The starting design is a nanobody of 119 residues, set against a cyclic nucleotide-binding domain-containing protein from Pseudonocardiales. It meets a mostly loop-built patch of the target with all three CDRs and part of its framework.

Target sequence: MSSPPAPGLYCVFRRREVVIPAGDQLPYVDEDWADALVVVASGEVDLCCSRGGSRRFGPGSLLFFVGLGLVALRNPGLGPTVLVAHSRS

Starting design: EVQLQESGGGLVQAGGSLRLSCAASGRTFIIDYMGWFRQAPGKEREFVAEINWSTGITYYADSVKGRFTISRDNAKNTVYLQMNSLKPEDTAVYYCAAVSRFDPKLKYWGQGTQVTVSS

Predicted complex (target, then binder):
């Protein structure tokens, strides 16, 4: 199915859901999250830093990941963690 | 090293309510989350609800949202599942679970308690 060309003069927003299953983690790279405003939609997530520390965020948290030195996003809970990323591209 | 004991299961008519309890004992200081799963005959065990042990933040499966409430009493090392507006499809063995703060893949399970909802 073809789409019309993306207009350069209009707001173009991308929304994606990222699900981290219970007990799992995602390796982190800045490229996957560039210009993303991230909402913790359900569950909790640990932002794991390269120096070994981590910080936990719960539902409703509004986060920017780039530049924090993250190496992983970890789900500490029993249910799934859902992150919703909003970006221009 | 953590032991979980469920109670409160039983038979209830559709539309009714039931409250499950799960008492934790042993090395309870390692618990990060507690929660509930259920398993109906011939189906896989499914997540129902969880609560963060220290903060009280909760999360629910879509199928029970608005009908079930998880809560905790930290002084008693106990979590509760209040189940309202019960439906026959809620019939299952309900399992209490806890996860270690040191390893999120390390889970502890109770023996299960049967909940049967008759129409």
């Amino acid at each position: 199915m073809s789409s019309p060309p993306a207009p350069g003069l209009y707001c173009v927003f991308r929304r994606r859901e990222v699900v981290i299953p219970a007990g799992d983690q995602l390796p982190y790279v800045d490229e996957d999250w560039a210009d993303a405003l991230v909402v913790v939609a359900s569950g909790e997530v640990d932002l794991c830093c390269s120096r070994g520390g981590s910080r936990r965020f719960g539902p409703g948290s509004l986060l920017f990941f780039v530049g924090l030195g993250l190496v992983a996003l970890r789900n500490p809970g029993l249910g799934p963690t859902v992150l919703v990323a909003h970006s221009r591209s | 090293e953590v032991q979980l004991q469920e109670s409160g299961g039983g038979l209830v008519q559709a539309g009714g309510s039931l409250r499950l309890s799960c008492a934790a004992s042993g090395r309870t200081f390692i618990i990060d989350y507690m929660g509930w799963f259920r398993q109906a005959p011939g189906k896989e065990r499914e997540f129902v609800a969880e609560i963060n042990w220290s903060t009280g933040i909760t999360y629910y499966a879509d199928s029970v949202k608005g009908r079930f409430t998880i809560s905790r009493d930290n002084a008693k090392n106990t979590v509760y599942l209040q189940m309202n507006s019960l439906k026959p499809e809620d019939t299952a063995v309900y399992y209490c679970a806890a996860v270690s703060r040191f390893d999120p893949k390390l889970k502890y399970w109770g023996q299960g308690t049967q909940v049967t909802v008759s129409s």

Residues are numbered sequentially along each chain, not by an antibody scheme. All structures and binding outcomes here are computed, and none is measured.

The target's Leu78 sits among the binder's Tyr33, Phe37, Phe47, Glu50, Ala97, Val99 and Lys107, with Glu50 hydrogen bonding to the target backbone at Leu78 and Gly79. In CDR1, Asp32 forms a salt bridge with the target's Arg56, while Tyr33 lies along the Pro76–Leu78 loop and hydrogen bonds to Glu44. In CDR2, Asn52 also hydrogen bonds to Glu44, Ile57 rests on the target's Pro59, and Tyr59 meets its Ser42 and Pro80. In CDR3, Pro104 touches the target's Gly23, Arg74 and Pro76, and Lys105 touches Gly23 and pairs with Asp24.

Each step mutates the binder and is compared with the template, the best design up to that point.

The first step is A98S, and modelling suggests unchanged binding to the target. Ala98 in CDR3 only grazes the target's Leu78, and serine does the same. The added hydroxyl finds no partner on the target but seems small enough to be tolerated. The template keeps alanine.

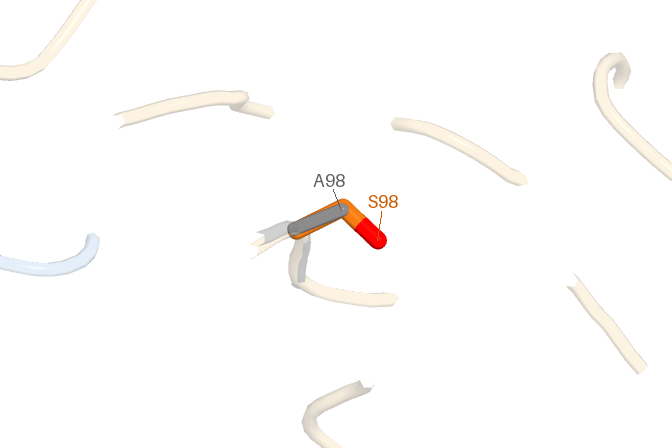
A98S, with no target residue near enough to draw; in the close-ups the old side chain is gray, the new one orange and target residues blue. Throughout, dashed lines are the polar contacts of just the one model drawn; the text counts only contacts that most of the models share.

With D32Q, the predicted interaction loses strength against the template. Asp32 pairs with the target's Arg56, and the glutamine variant cannot be placed reliably. A neutral amide can hydrogen bond to arginine but cannot form a salt bridge, which may explain the loss. Asp32 stays.

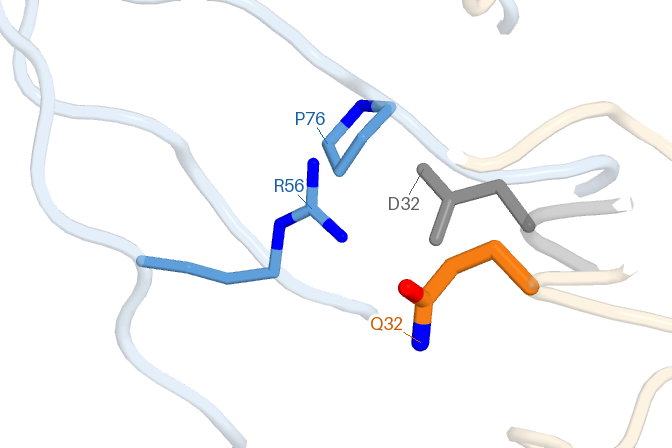
D32Q beside the target's Arg56 and Pro76.

For P104S, the predicted affinity is about the same as the template's. Serine keeps proline's contact with the target's Pro76 but gives up Gly23 and Arg74, and the binder's Lys105 also leaves Gly23. These light contacts apparently contribute little. The mutation is not carried forward.

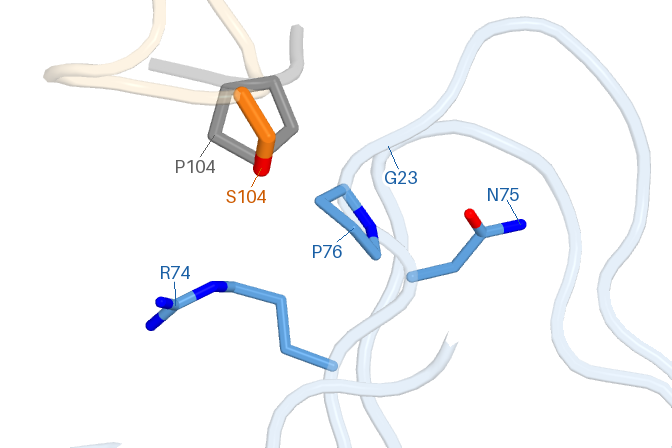
P104S with the target's Gly23, Arg74, Asn75 and Pro76.

Taken together, M34Y and V99F appear to disfavor binding strongly in the prediction. Met34 in CDR1 only brushes the target's Leu78, while Val99 in CDR3 sits against it. With both made aromatic, no dependable complex emerges. The rings could crowd the leucine or disturb the nanobody's own packing, but neither mutation can be blamed alone. Both are dropped.

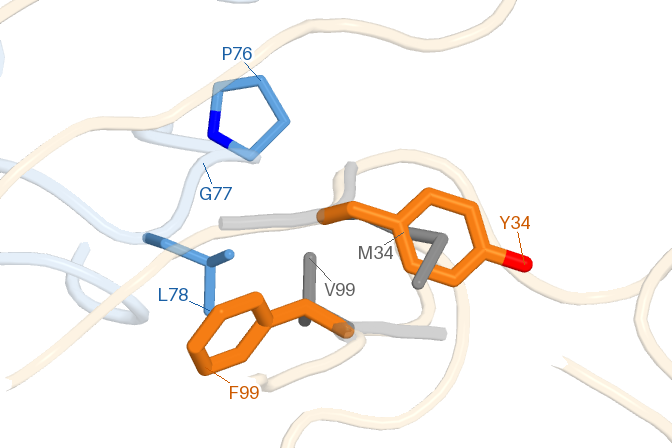
V99F and M34Y laid onto the template's pose, near the target's Pro76, Gly77 and Leu78.

The variant with D32L and P104A is modelled as a severely compromised binder. Its placement is uncertain, with leucine unable to pair with the target's Arg56 and alanine offering less surface to Gly23, Arg74 and Pro76. The earlier single mutations make the lost charge the likelier cause, though this step does not separate the two. The template stands.

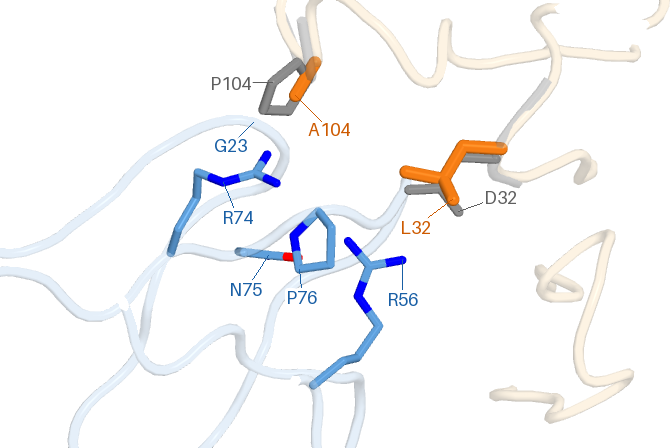
P104A and D32L with the target's Gly23, Arg56, Arg74 and Pro76.

Modelling N52G suggests much poorer binding to the target. Asn52 hydrogen bonds to the target's Glu44, and without its side chain the binder has no well-defined position. Glycine removes that bond and may also loosen CDR2. Asparagine is retained.

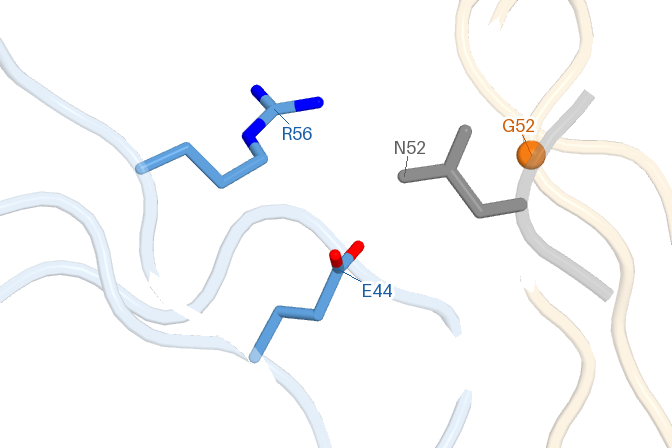
N52G near the target's Glu44 and Arg56.

With A98H, the predicted interaction loses a great deal of strength against the template. Alanine's marginal contact with the target's Leu78 does not explain why the histidine variant fails to settle. Since serine fits here, the ring is plausibly too large for the base of CDR3. Ala98 remains.

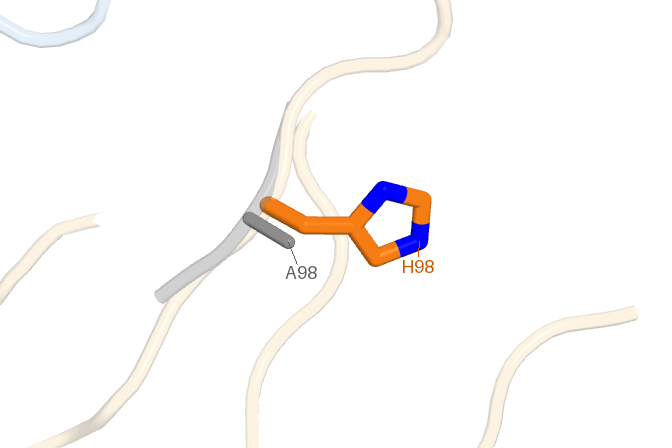
A98H, with no target residue within drawing range.

For P104Y, the predicted affinity is higher than the template's. Tyrosine keeps proline's contacts with the target's Gly23 and Arg74, trades Pro76 for Asp24, and hydrogen bonds to Gln25. The binder's Lys105 loses both its Gly23 contact and its salt bridge to Asp24. A broad ring with a polar tip seems to suit this polar edge well enough to outweigh those losses. This variant becomes the template.

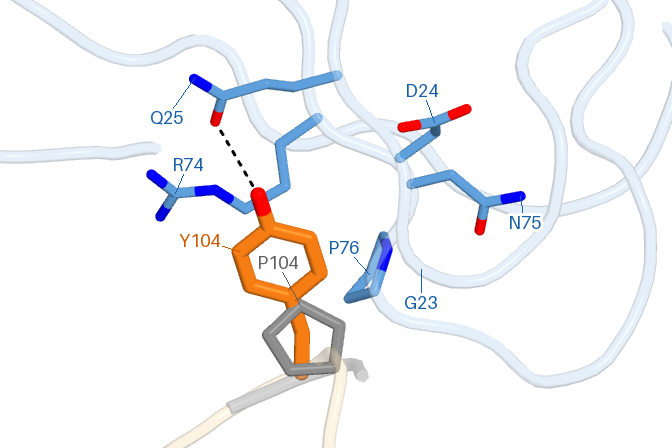
P104Y with the target's Gly23, Asp24, Gln25, Arg74 and Pro76.

In combination, Y33N and Y104F appear to disfavor binding heavily in the model. Asparagine removes the ring that covers the target's Pro76–Leu78 loop, and phenylalanine removes the hydroxyl available to Gln25. The resulting complex is too uncertain to read, and the pairing hides how much each mutation costs. Neither is kept.

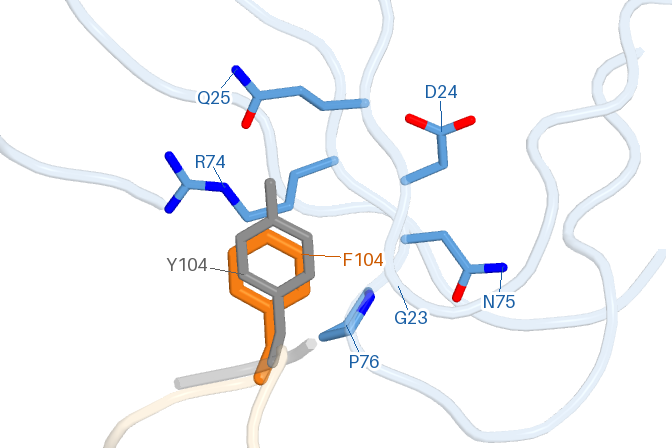
Y104F with the target's Gly23, Asp24, Gln25 and Arg74.

The variant with G35F and Y59S behaves in the prediction as a badly compromised binder. Gly35 lies at the fringe of the target's Leu78, where a phenyl ring may not fit, and serine withdraws the ring that the binder's Tyr59 lays against Ser42 and Pro80. Either could account for the lack of a trustworthy binding mode. The template is unchanged.

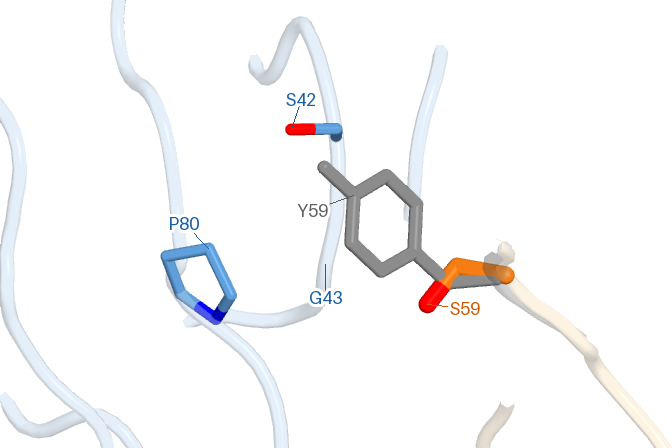
Y59S laid onto the template's pose, beside the target's Ser42, Gly43 and Pro80.

Modelling Y104E suggests far poorer binding to the target. Tyr104 spans the target's Gly23, Asp24, Gln25 and Arg74, whereas the glutamate variant finds no reliable seat. Losing the ring is probably not the whole reason, since proline and serine both work tolerably here. Repulsion from Asp24 may outweigh any attraction to Arg74. Tyr104 stays.

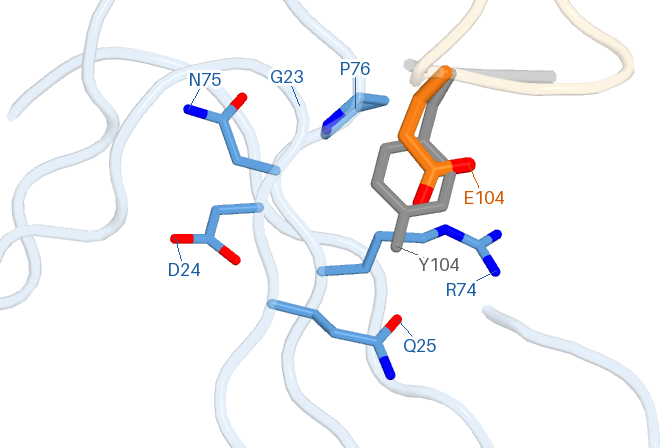
Y104E among the target's Gly23, Asp24, Gln25 and Arg74.

With Y33V, the predicted interaction loses much of the template's strength. Tyr33 hydrogen bonds to the target's Glu44 and covers Pro76, Gly77 and Leu78; with valine, the binder's placement becomes doubtful. Valine is hydrophobic but short and branched, and probably cannot span that loop. It is not adopted.

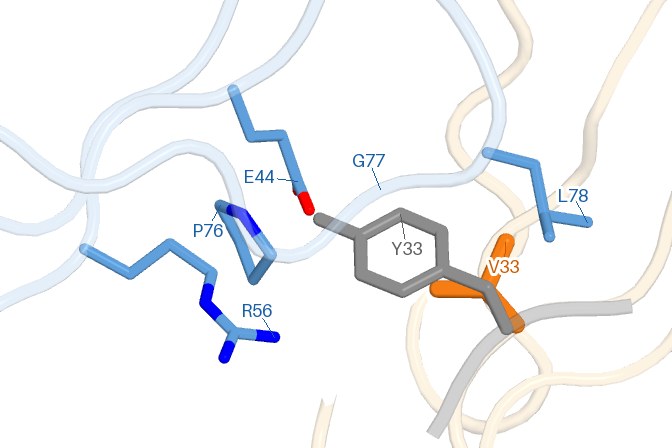
Y33V facing the target's Glu44, Pro76, Gly77 and Leu78.

For Y33P, the predicted affinity is far lower than the template's. Proline likewise removes the ring from the target's Pro76–Leu78 loop and the hydroxyl from Glu44, and again no convincing complex forms. Its constrained backbone may also distort CDR1. The template keeps Tyr33.

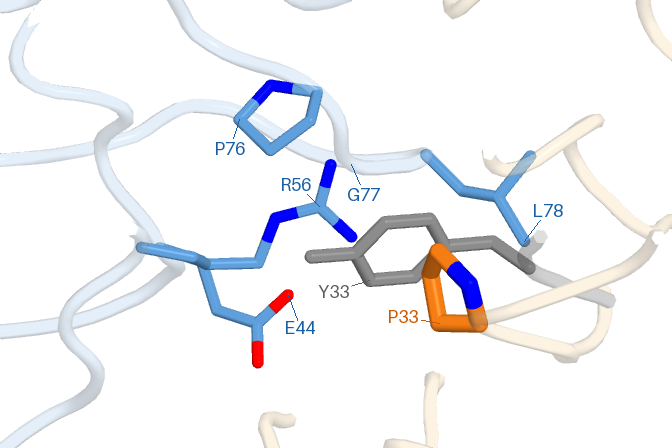
Y33P facing the target's Glu44, Pro76, Gly77 and Leu78.

Taken on its own, Y33F appears to favor binding in the model. Phenylalanine still covers the target's Pro76, Gly77 and Leu78, and now rests against Glu44 without a hydrogen bond. Elsewhere, the binder's Tyr59 loses contact with Pro80. Set beside valine and proline, this suggests that the ring is what matters at position 33. The contacts do not show why dropping the hydroxyl helps, though it may be costly to bury. Phe33 enters the template.

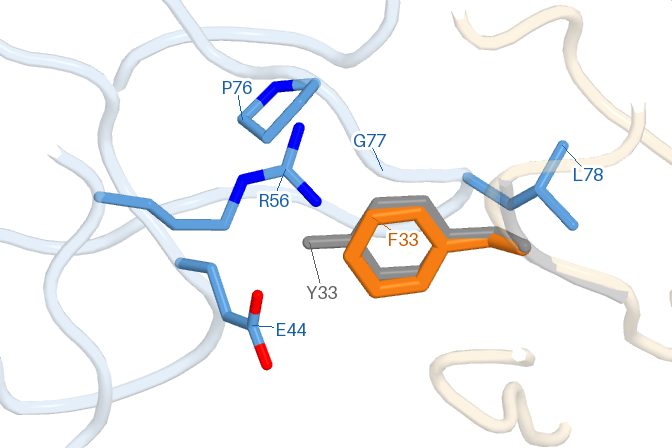
Y33F against the target's Glu44, Pro76, Gly77 and Leu78.

Variant F29D is modelled as an improved binder. Neither phenylalanine nor aspartate at this CDR1 position makes lasting contact with the target, so the contacts do not explain the gain. An indirect effect on the loop that carries the binder's Asp32 and Phe33 is possible. Asp29 is carried forward.

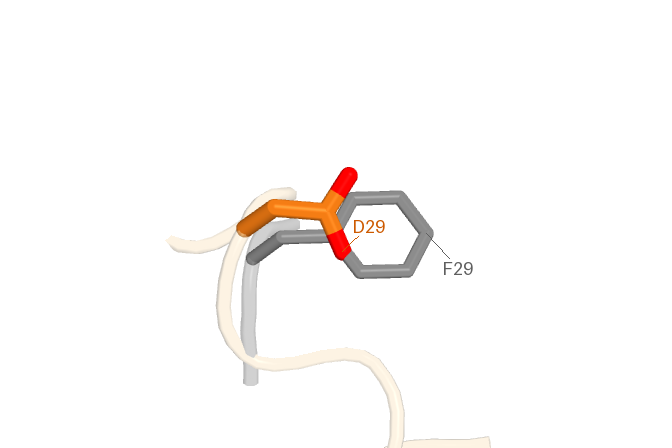
F29D, with no target residue close enough to show.

Modelling A98P suggests much poorer binding to the target. Ala98 hardly meets the target's Leu78, yet the proline variant cannot be positioned with confidence. Proline lacks a backbone NH and may disrupt the strand leading into CDR3, between the Leu78 contacts Ala97 and Val99. The template keeps Ala98.

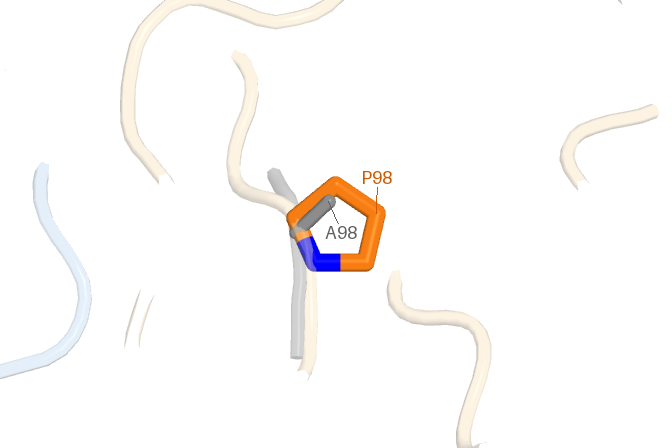
A98P laid onto the template's pose, with no target residue near enough to draw.

With I57R and K107F, the predicted interaction gains strength over the template. Ile57 by now only skims the target's Glu44, whereas arginine reaches the backbone of the target's Pro59 and hydrogen bonds to it. Phe107 keeps lysine's contact with Leu78 and adds Ala22 and Gly23, a nonpolar patch that plausibly suits a ring better than a charged chain. The binder's Val99 also gains Gly77, while Tyr104 loses its hydrogen bond to Gln25. The credit cannot be divided, and both mutations join the template.

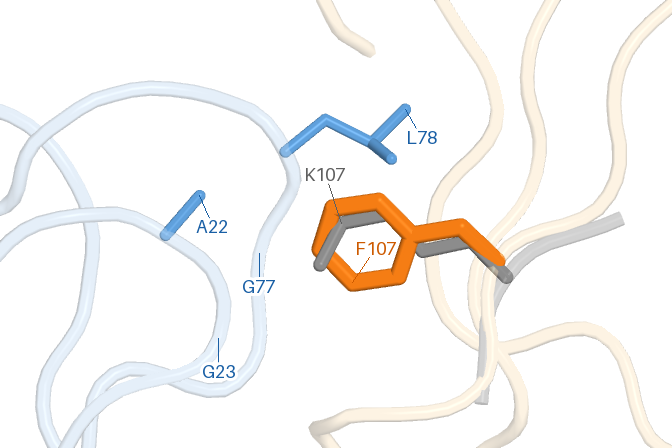
K107F with the target's Ala22, Gly23, Gly77 and Leu78.

For D32E with V99I, the predicted affinity is lower than the template's. Glu32 preserves the salt bridge to the target's Arg56, and Ile99 touches Gly77 and Leu78 just as valine does, so the contacts leave the loss unexplained. Each side chain is one carbon larger, and either may fit less comfortably. Both are set aside.

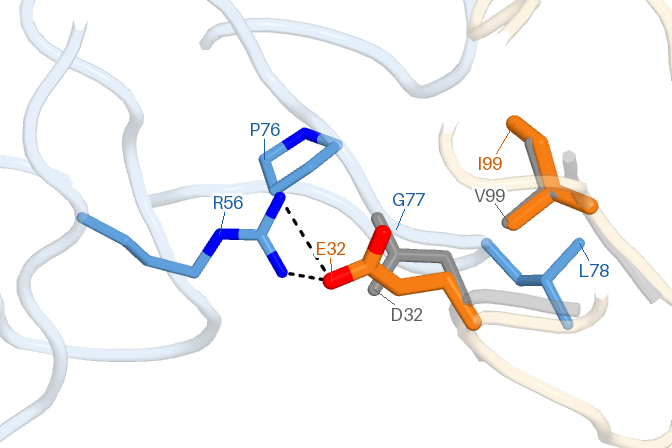
V99I and D32E with the target's Arg56, Pro76, Gly77 and Leu78.

The best design overall carries F29D, Y33F, I57R, P104Y and K107F. It is predicted to bind far better than the starting design, with a confidently modelled interface.

Final design: EVQLQESGGGLVQAGGSLRLSCAASGRTDIIDFMGWFRQAPGKEREFVAEINWSTGRTYYADSVKGRFTISRDNAKNTVYLQMNSLKPEDTAVYYCAAVSRFDYKLFYWGQGTQVTVSS

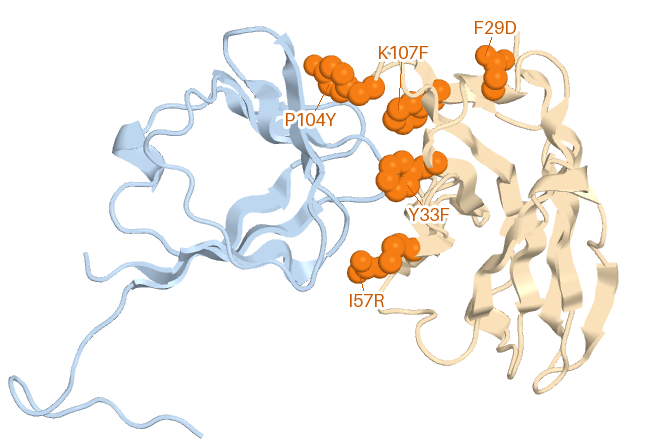
The final complex, with the target pale blue, the binder pale orange and the side chains that differ from the start as orange spheres.

The predictions favor a binder that encloses the target's Leu78 and covers the loop around it. Phe33, Phe37, Phe47, Ala97, Val99 and Phe107 supply the nonpolar surface, and Glu50 hydrogen bonds to the loop's backbone. Position 33 does best with an aromatic ring, phenylalanine ahead of tyrosine. Of these contacts, Phe37, Phe47, Glu50 and Ala97 are never varied, so their importance rests on the structure alone.

Around that center, the models favor aspartate at 32 for the target's Arg56, asparagine at 52 for Glu44, and tyrosine at 104 across Gly23, Asp24, Gln25 and Arg74. The binder's Tyr59 ends up against the target's Gly43, Glu44 and Pro59, hydrogen bonding to Glu44. Arg57, reaching the target's backbone, and Phe107, extending to Ala22 and Gly23, are supported as a pair. Asp29 is favored without any direct contact.

The predictions argue against a neutral residue at 32, valine or proline at 33, glycine at 52 and glutamate at 104, and against anything at 98 but a small residue such as alanine or serine. Added bulk at 34, 35 or 99, glutamate at 32 and serine at 59 also call for caution, although each appears only in a double mutant.